Biochemist: The target is peptidyl-prolyl cis-trans isomerase from Chishuiella changwenlii: MGVAELLQKRKKELAEKNAAEGLAFREAFKQNENVIETPSGLLYEIITKGDGVMPVMSDTVLCHYHGTNINNEVFDSSVQRKKPAAFPLENVIKGWAEGVLLMPVGSKYRFVINPELGYKNREISKELGPQSTMIFEIDLLGIL

The starting nanobody, numbered sequentially, is: EVQLVESGGGLVQAGGSLRLSCVASGITVSRSMLAWYRQPPGNERDWVATISSIMIDYADSVKGRFTVSRDNAKNTLYLQMNSLEPEDTATYYCWDVNRDIWGQGTLVTVSS

Predicted complex (target, then binder):
């Protein structure tokens, strides 16, 4: 078995583990009465509901965000960088775009994003391997 | 618009070194989560390394041999590849993780 075949086997094993653990997490999460499921399977809860305008798909939004895996290990955080980030919604993953479109400016939501709405089989880091479920807290600060 | 342009690929002998560059426009490299991926001939893209303001991480297959770094003045991400092996032969891509934007890739061929 060559090096490429060994790496693919490891990736497949990680993907299966992450998919199973992520599914269990999402099934438990959606039993909470404050959690809303969209038709795509995106799960979210409203932490703070703002009263601003709703973004559209062509917008660039300004956010603070904090992203973890299901074990609360951080893989990316504008909050830890102490600097908000701007994102064209048409260029982000499906779950982010769908989620932010639900948010009036001034809102803070928590999203639980299944792999099909996220990075699927792509690895980002050891904390976010193939078929990972992601947890994002997003604070929508404005539309640019 | 956001653009990522890789360069620095080429033919190198096993045991050699090569530095890849990814020049970014439309984003600030120091505040972005960026990754290197590689696609060996006939295979899927594989993760190589990720860098952000809070972390740097490497795939086990390259740890100790490859180093990712940034030059904020040039808005450029680098991949320093040392102790290259024929198995490192691939097209290498730069990726803006959060915007899901890829560069065009740069080919690295490692001959035995």
């Amino acid at each position: 078995m060559g090096v490429a075949e060994l790496l693919q086997k490891r990736k497949k094993e990680l993907a299966e583990k992450n998919a199973a653990e992520g599914l269990a997490f999402r099934e438990a999460f959606k039993q909470n009465e404050n959690v809303i499921e969209t038709p795509s399977g995106l799960l979210y809860e409203i932490i703070t509901k703002g009263d601003g305008v709703m973004p559209v798909m062509s917008d660039t939004v300004l956010c603070h965000y904090h992203g973890t895996n299901i074990n609360n290990e951080v893989f990316d955080s504008s909050v830890q960088r102490k600097k908000p980030a701007a994102f064209p919604l048409e260029n982000v993953i499906k779950g982010w775009a769908e989620g932010v479109l639900l948010m009036p400016v001034g809102s803070k939501y928590r999203f639980v994003i299944n792999p099909e709405l996220g990075y699927k089989n792509r690895e980002i880091s050891k904390e976010l391997g193939p078929q990972s479920t992601m947890i994002f807290e997003i604070d929508l600060l404005g539309i640019l | 618009e956001v653009q990522l342009v890789e360069s620095g690929g080429g033919l190198v002998q096993a045991g050699g070194s090569l530095r890849l560059s990814c020049v970014a426009s439309g984003i600030t490299v120091s505040r972005s989560m960026l990754a290197w991926y590689r696609q060996p001939p006939g295979n899927e893209r594989d993760w190589v390394a990720t860098i952000s303001s809070i972390m740097i991480d490497y795939a086990d297959s390259v740890k100790g041999r490859f180093t990712v770094s940034r030059d904020n003045a040039k808005n450029t991400l680098y991949l320093q590849m040392n102790s290259l092996e024929p198995e490192d032969t691939a097209t290498y891509y730069c990726w803006d993780v959060n915007r899901d934007i890829w560069g065009q890739g740069t080919l690295v061929t490692v001959s035995s």

Structural biologist: Every structure and effect we discuss is computed, with no experimental confirmation.

Biochemist: Does the R99N+I101S variant bind less well than the starting nanobody?

Structural biologist: Yes, it is predicted to bind less well. In CDR3, Arg99 hydrogen-bonds to the target's Ala86 backbone and lies against Phe87 and Asn91, while binder Ile101 grazes Asn91. Shorter side chains may lose that reach, but the variant cannot be placed reliably.

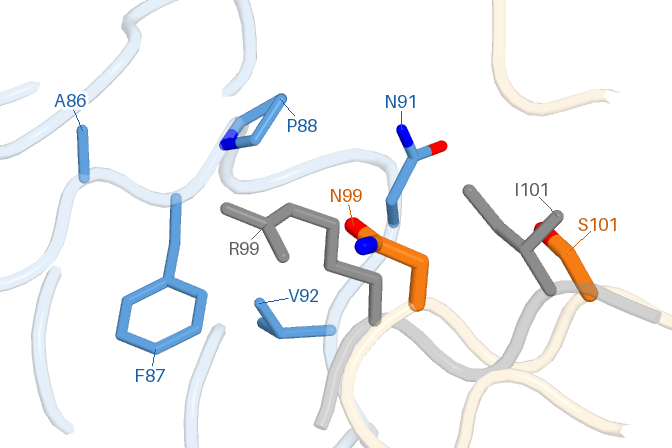
R99N+I101S near target Ala86, Phe87 and Asn91, with old side chains gray, new ones orange and target residues blue. Dashes in these pictures mark polar contacts in a single prediction; the discussion ignores those that don't recur across predictions.

Biochemist: Should I expect I54R+D57Y+Y58G to leave binding intact, or change it?

Structural biologist: Expect a change for the worse. In CDR2, Ile54 rests on target Val74 and Asp76. Binder Asp57 hydrogen-bonds to the backbone of target Lys126, a residue that Tyr58 only brushes. The new arrangement is uncertain, and no single substitution can be blamed.

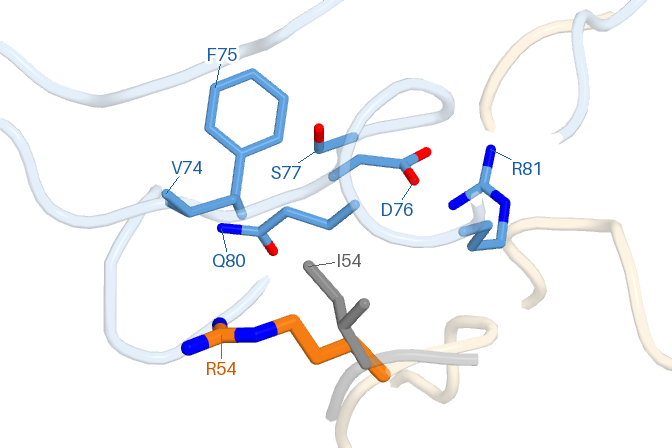
I54R near target Val74 and Asp76.

Biochemist: D57G would impair recognition of the target. True?

Structural biologist: True, according to the prediction. Glycine removes a negative charge near target Glu127, but also the side chain that bonds to Lys126. That loss, or added flexibility, may outweigh any relief, though no dependable structure emerges.

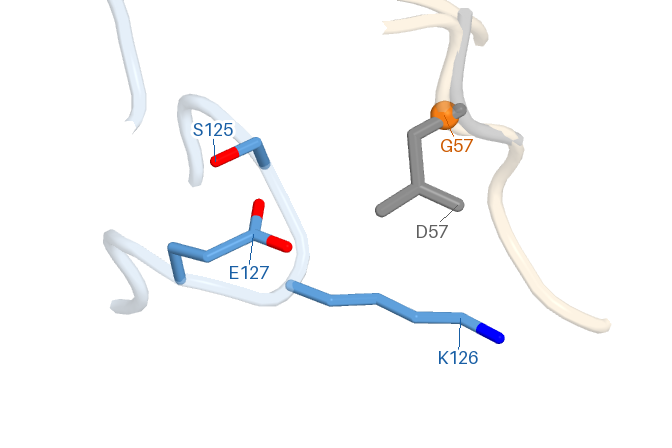
D57G near target Ser125, Lys126 and Glu127.

Biochemist: Can I order R31M+M55F+N98D without worrying about losing binding?

Structural biologist: No, predicted binding drops. Originally, Arg31 sits against the similarly charged target Lys83, Met55 skims target Phe75, and Asn98 hydrogen-bonds to target Asp76. Aspartate at 98 could repel Asp76, but the new contacts are unresolved.

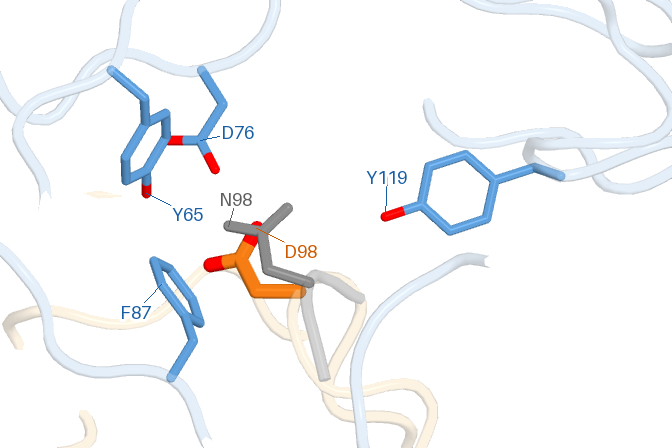
N98D near target Tyr65, Asp76 and Phe87.

Biochemist: Is binding lower or higher after W95Y+V97I+R99I?

Structural biologist: Neither; it is predicted to be essentially the same. Tyr95 gains a hydrogen bond to target Arg122 but loses tryptophan's packing against Tyr119 and Ile124. Binder Ile97 keeps valine's contacts, while Ile99 gives up the bond to target Ala86. Gains and losses may cancel, and the starting nanobody remains the running best.

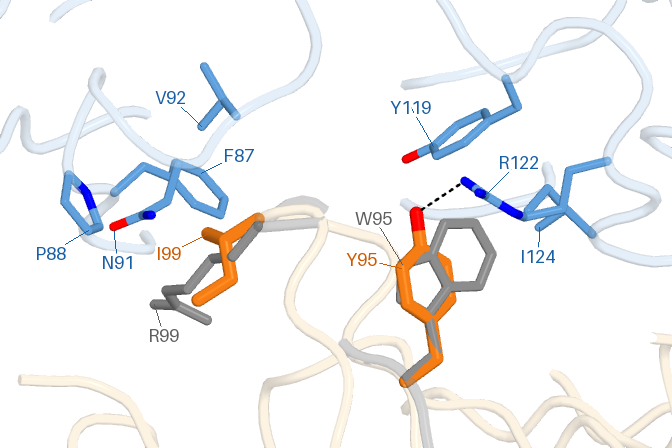
W95Y+R99I near target Phe87, Tyr119 and Arg122.

Biochemist: What happens to binding if we go with M55F+N98D?

Structural biologist: Modelled binding gets weaker, with no trustworthy placement. This pair is therefore unfavorable even with Arg31 retained. Replacing Asn98's hydrogen bond to target Asp76 with two facing acids is a plausible cause, but the bulkier binder Phe55 could also contribute.

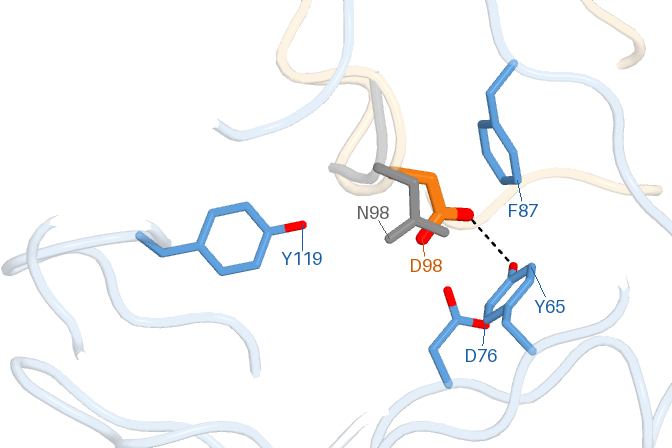
N98D near target Asp76, Phe87 and Tyr119.

Biochemist: Does the D57E variant bind less well than the running best?

Structural biologist: Yes, less well in the prediction. The charge is unchanged, so glutamate's extra methylene may fit poorly where aspartate meets target Lys126. The geometry is too uncertain to confirm that.

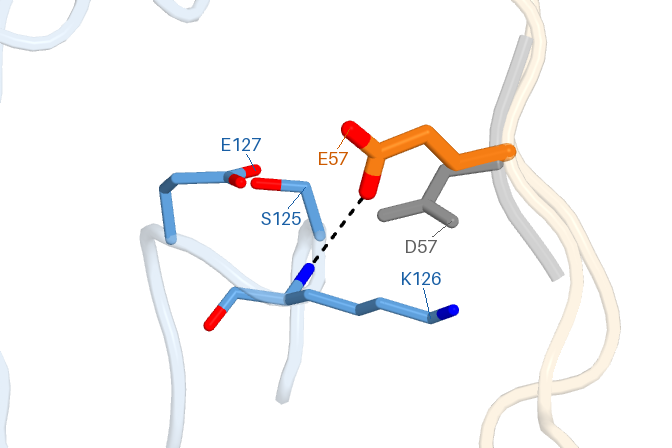
D57E near target Ser125, Lys126 and Glu127.

Biochemist: Would R99L leave binding intact, or change it?

Structural biologist: It changes predicted binding for the worse. Leucine's position is unclear, but its side chain cannot replace arginine's hydrogen bond to target Ala86. That bond seems helpful rather than essential, since isoleucine here is tolerated alongside W95Y+V97I.

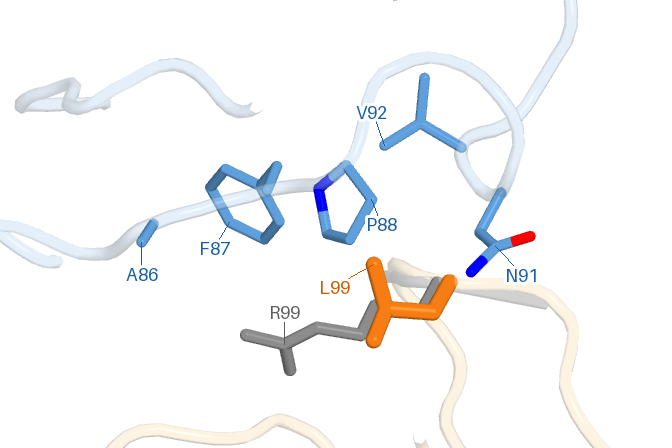
R99L near target Ala86, Phe87 and Asn91.

Biochemist: S53T+V97Y+N98L would impair recognition. True?

Structural biologist: Not true; recognition is predicted to improve. Leu98 trades asparagine's hydrogen bond to target Asp76 for packing among Tyr65, Phe87 and Trp96, an aromatic pocket that should suit a hydrophobic side chain. Binder Tyr97 reaches target Phe75 and Phe136 and bonds to Asp76, while Thr53, like serine, touches target Arg81. Their separate effects are unclear here, and all three enter the running best.

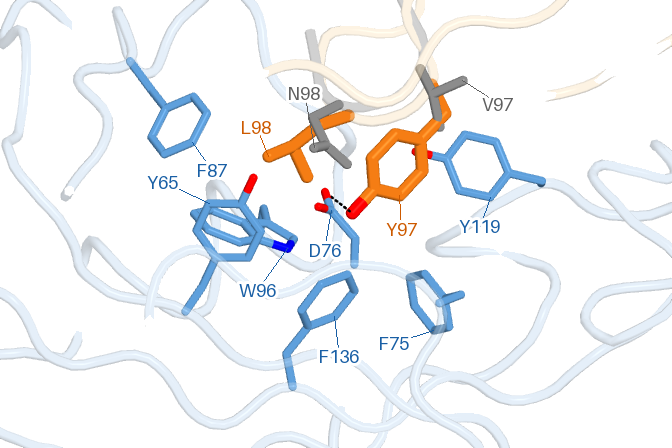
V97Y+N98L near target Tyr65, Asp76, Phe87 and Trp96.

Biochemist: Can I add R31V+D57Q without losing binding?

Structural biologist: No, expected binding falls sharply. In the running best, Arg31 lies along target Arg81 and Lys83, and Asp57 still bonds to target Lys126. The variant has no convincing docked arrangement. Earlier results make position 57 a suspect, though valine's short reach could matter too.

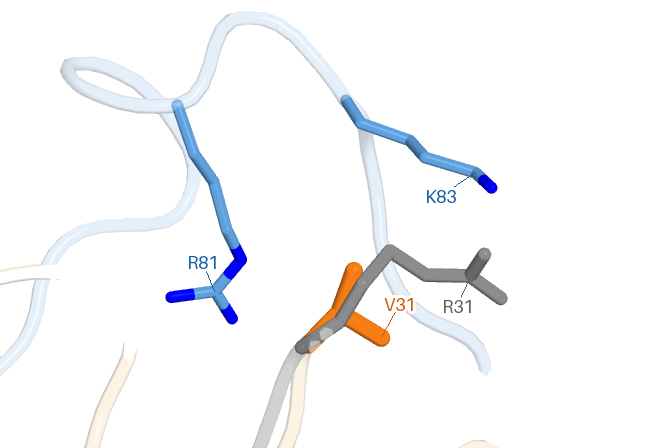
R31V near target Arg81 and Lys83.

Biochemist: On this running best, is binding lower or higher after D57E?

Structural biologist: Lower, as computed. Glu57 keeps the hydrogen bond to target Lys126's backbone but brings its charge near Glu127, and binder Ser52 loses its bond to target Phe75. The longer side chain may preserve one contact at its neighbors' expense.

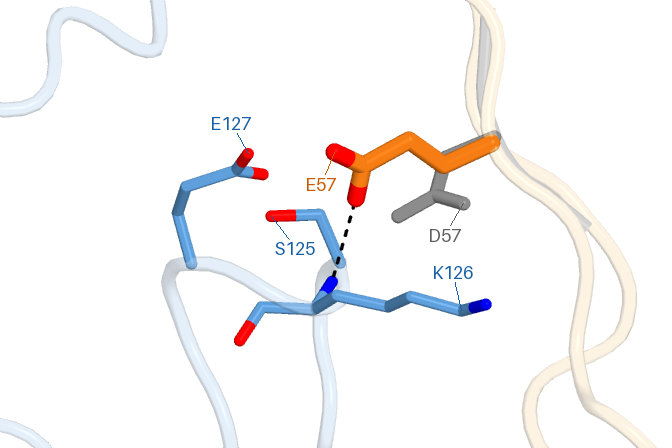
D57E beside target Lys126 and Glu127.

Biochemist: What happens with T50R+Y58R?

Structural biologist: Predicted binding gets much weaker. Thr50 hydrogen-bonds to target Ile124's backbone, whereas Tyr58 hardly reaches target Lys126. Two long, positive side chains may crowd this loop or repel its lysine, but there is no reliable structure to inspect.

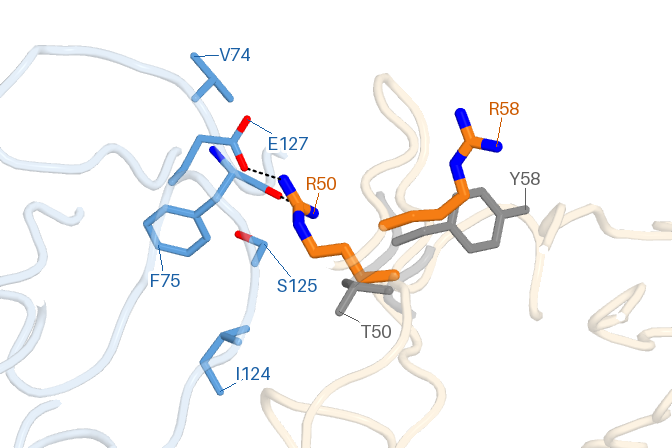
T50R+Y58R near target Phe75, Ile124 and Ser125.

Biochemist: Does the Y97V variant bind less well than the running best?

Structural biologist: No, it is predicted to bind far better. Valine gives up tyrosine's contacts with target Phe75, Asp76 and Phe136 but keeps the backbone hydrogen bond to Tyr119. Binder Val97, Met33 and Thr50 all regain packing against target Ile124, suggesting that enclosing this residue matters more than tyrosine's reach. The reversion is kept, so the running best is the starting nanobody with S53T+N98L.

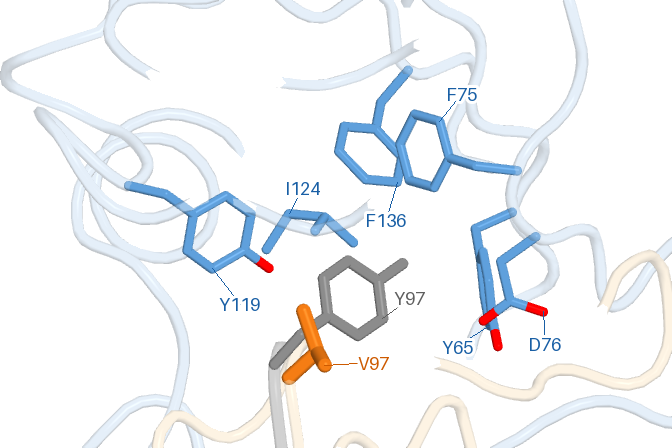
Y97V near target Phe75, Tyr119 and Ile124.

Biochemist: Should I expect M55L+L98M+D100H to leave binding intact, or change it?

Structural biologist: Expect a large change for the worse. Met55 touches target Phe75, Leu98 fills the aromatic pocket, and Asp100 forms a salt bridge with target Arg122. Histidine would forfeit that charge pairing, and flexible methionine may fit the pocket less snugly. With the variant's placement uncertain, neither explanation is established.

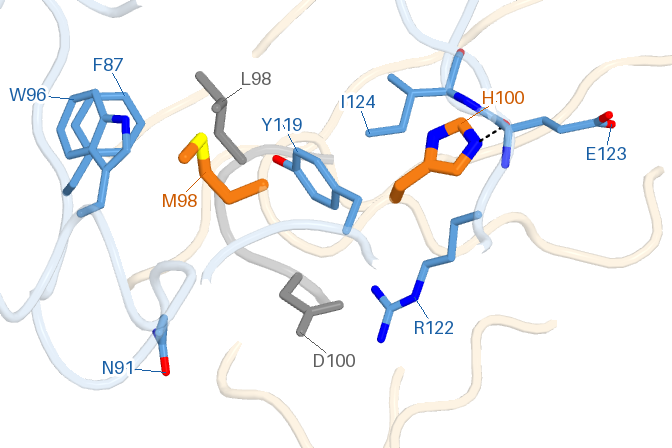
L98M+D100H near target Phe87, Trp96 and Arg122.

Biochemist: L98F would impair recognition. True?

Structural biologist: True, and severely, in the prediction. Phenylalanine keeps leucine's contacts with target Tyr65, Phe87 and Phe136, but loses Trp96 and meets Phe75 and Asp76 instead. Binder Thr53 gains a bond to Asp76, while Ile54 loses contact with target Ser77 and Gln80. The larger ring may seat differently and disturb CDR2.

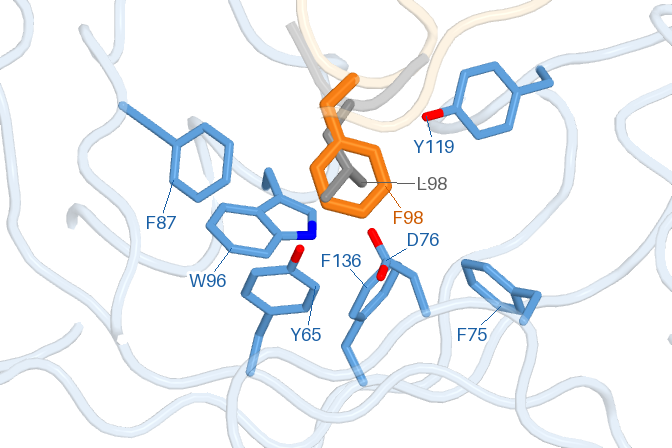
L98F near target Tyr65, Phe75, Phe87 and Trp96.

Biochemist: Can I order R31E+M55I without worrying about losing binding?

Structural biologist: Yes, binding is expected to improve. Glu31 keeps the contacts with target Arg81 and replaces a like-charge encounter with Lys83 by a salt bridge. Binder Ile55 rests on target Phe75 as methionine does. Charge reversal is an appealing explanation, but no variant isolates it. Both substitutions join the running best.

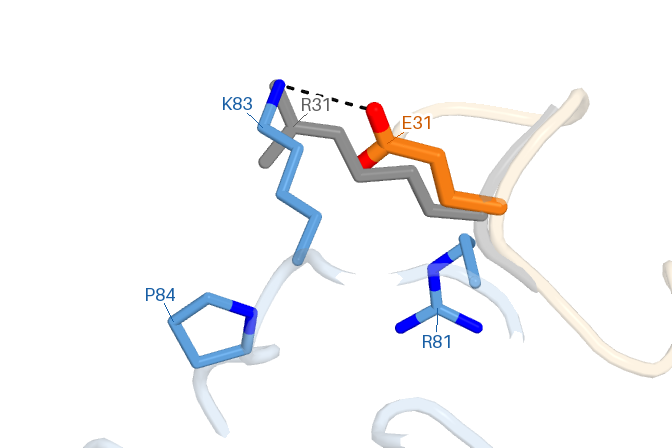
R31E near target Arg81, Lys83 and Pro84.

Biochemist: Is binding lower or higher after S52N?

Structural biologist: Neither; computed binding is about the same. Asn52 keeps serine's hydrogen bond to target Phe75's backbone and adds one to Asp76, but binder Ile54 loses packing against target Phe75 and Gln80. These and other shifts may balance, and Ser52 stays.

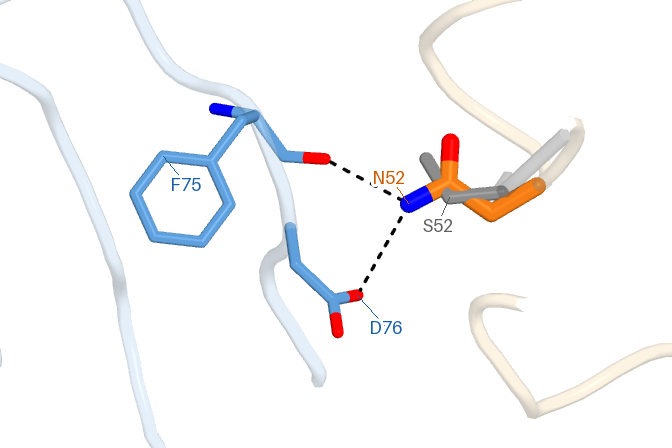
S52N near target Phe75 and Asp76.

Biochemist: Which design is best overall?

Structural biologist: The one carrying R31E+S53T+M55I+N98L, which has a confidently modelled interface and far better predicted binding than the start: EVQLVESGGGLVQAGGSLRLSCVASGITVSESMLAWYRQPPGNERDWVATISTIIIDYADSVKGRFTVSRDNAKNTLYLQMNSLEPEDTATYYCWDVLRDIWGQGTLVTVSS

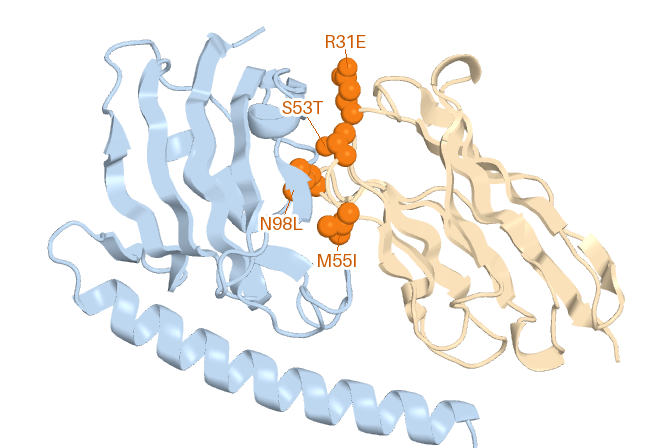
The whole final complex, with the target pale blue, the binder pale orange and the side chains of R31E+S53T+M55I+N98L as orange spheres.

Biochemist: So what does this target want from a binder?

Structural biologist: The predictions favor hydrophobic side chains of matching size. Binder Leu98 occupies the pocket formed by target Tyr65, Phe87, Trp96 and Phe136. A compact Val97 joins binder Met33, Trp47, Thr50 and Trp95 around target Ile124, while binder Ile54 and Ile55 cover the patch around target Phe75.

They also favor well-placed polar partners: binder Glu31 opposite target Lys83, Asp100 opposite target Arg122, and Asp57 and Arg99 bonding to the target's backbone at Lys126 and Ala86, respectively.

They argue against tyrosine at binder position 97, phenylalanine at 98, leucine at 99, and glycine or glutamate at 57. Aspartate at 98, histidine at 100 and arginines at 50 and 58 also look unfavorable, though they appear only in combinations. An added contact seems worthwhile only when the surrounding packing survives.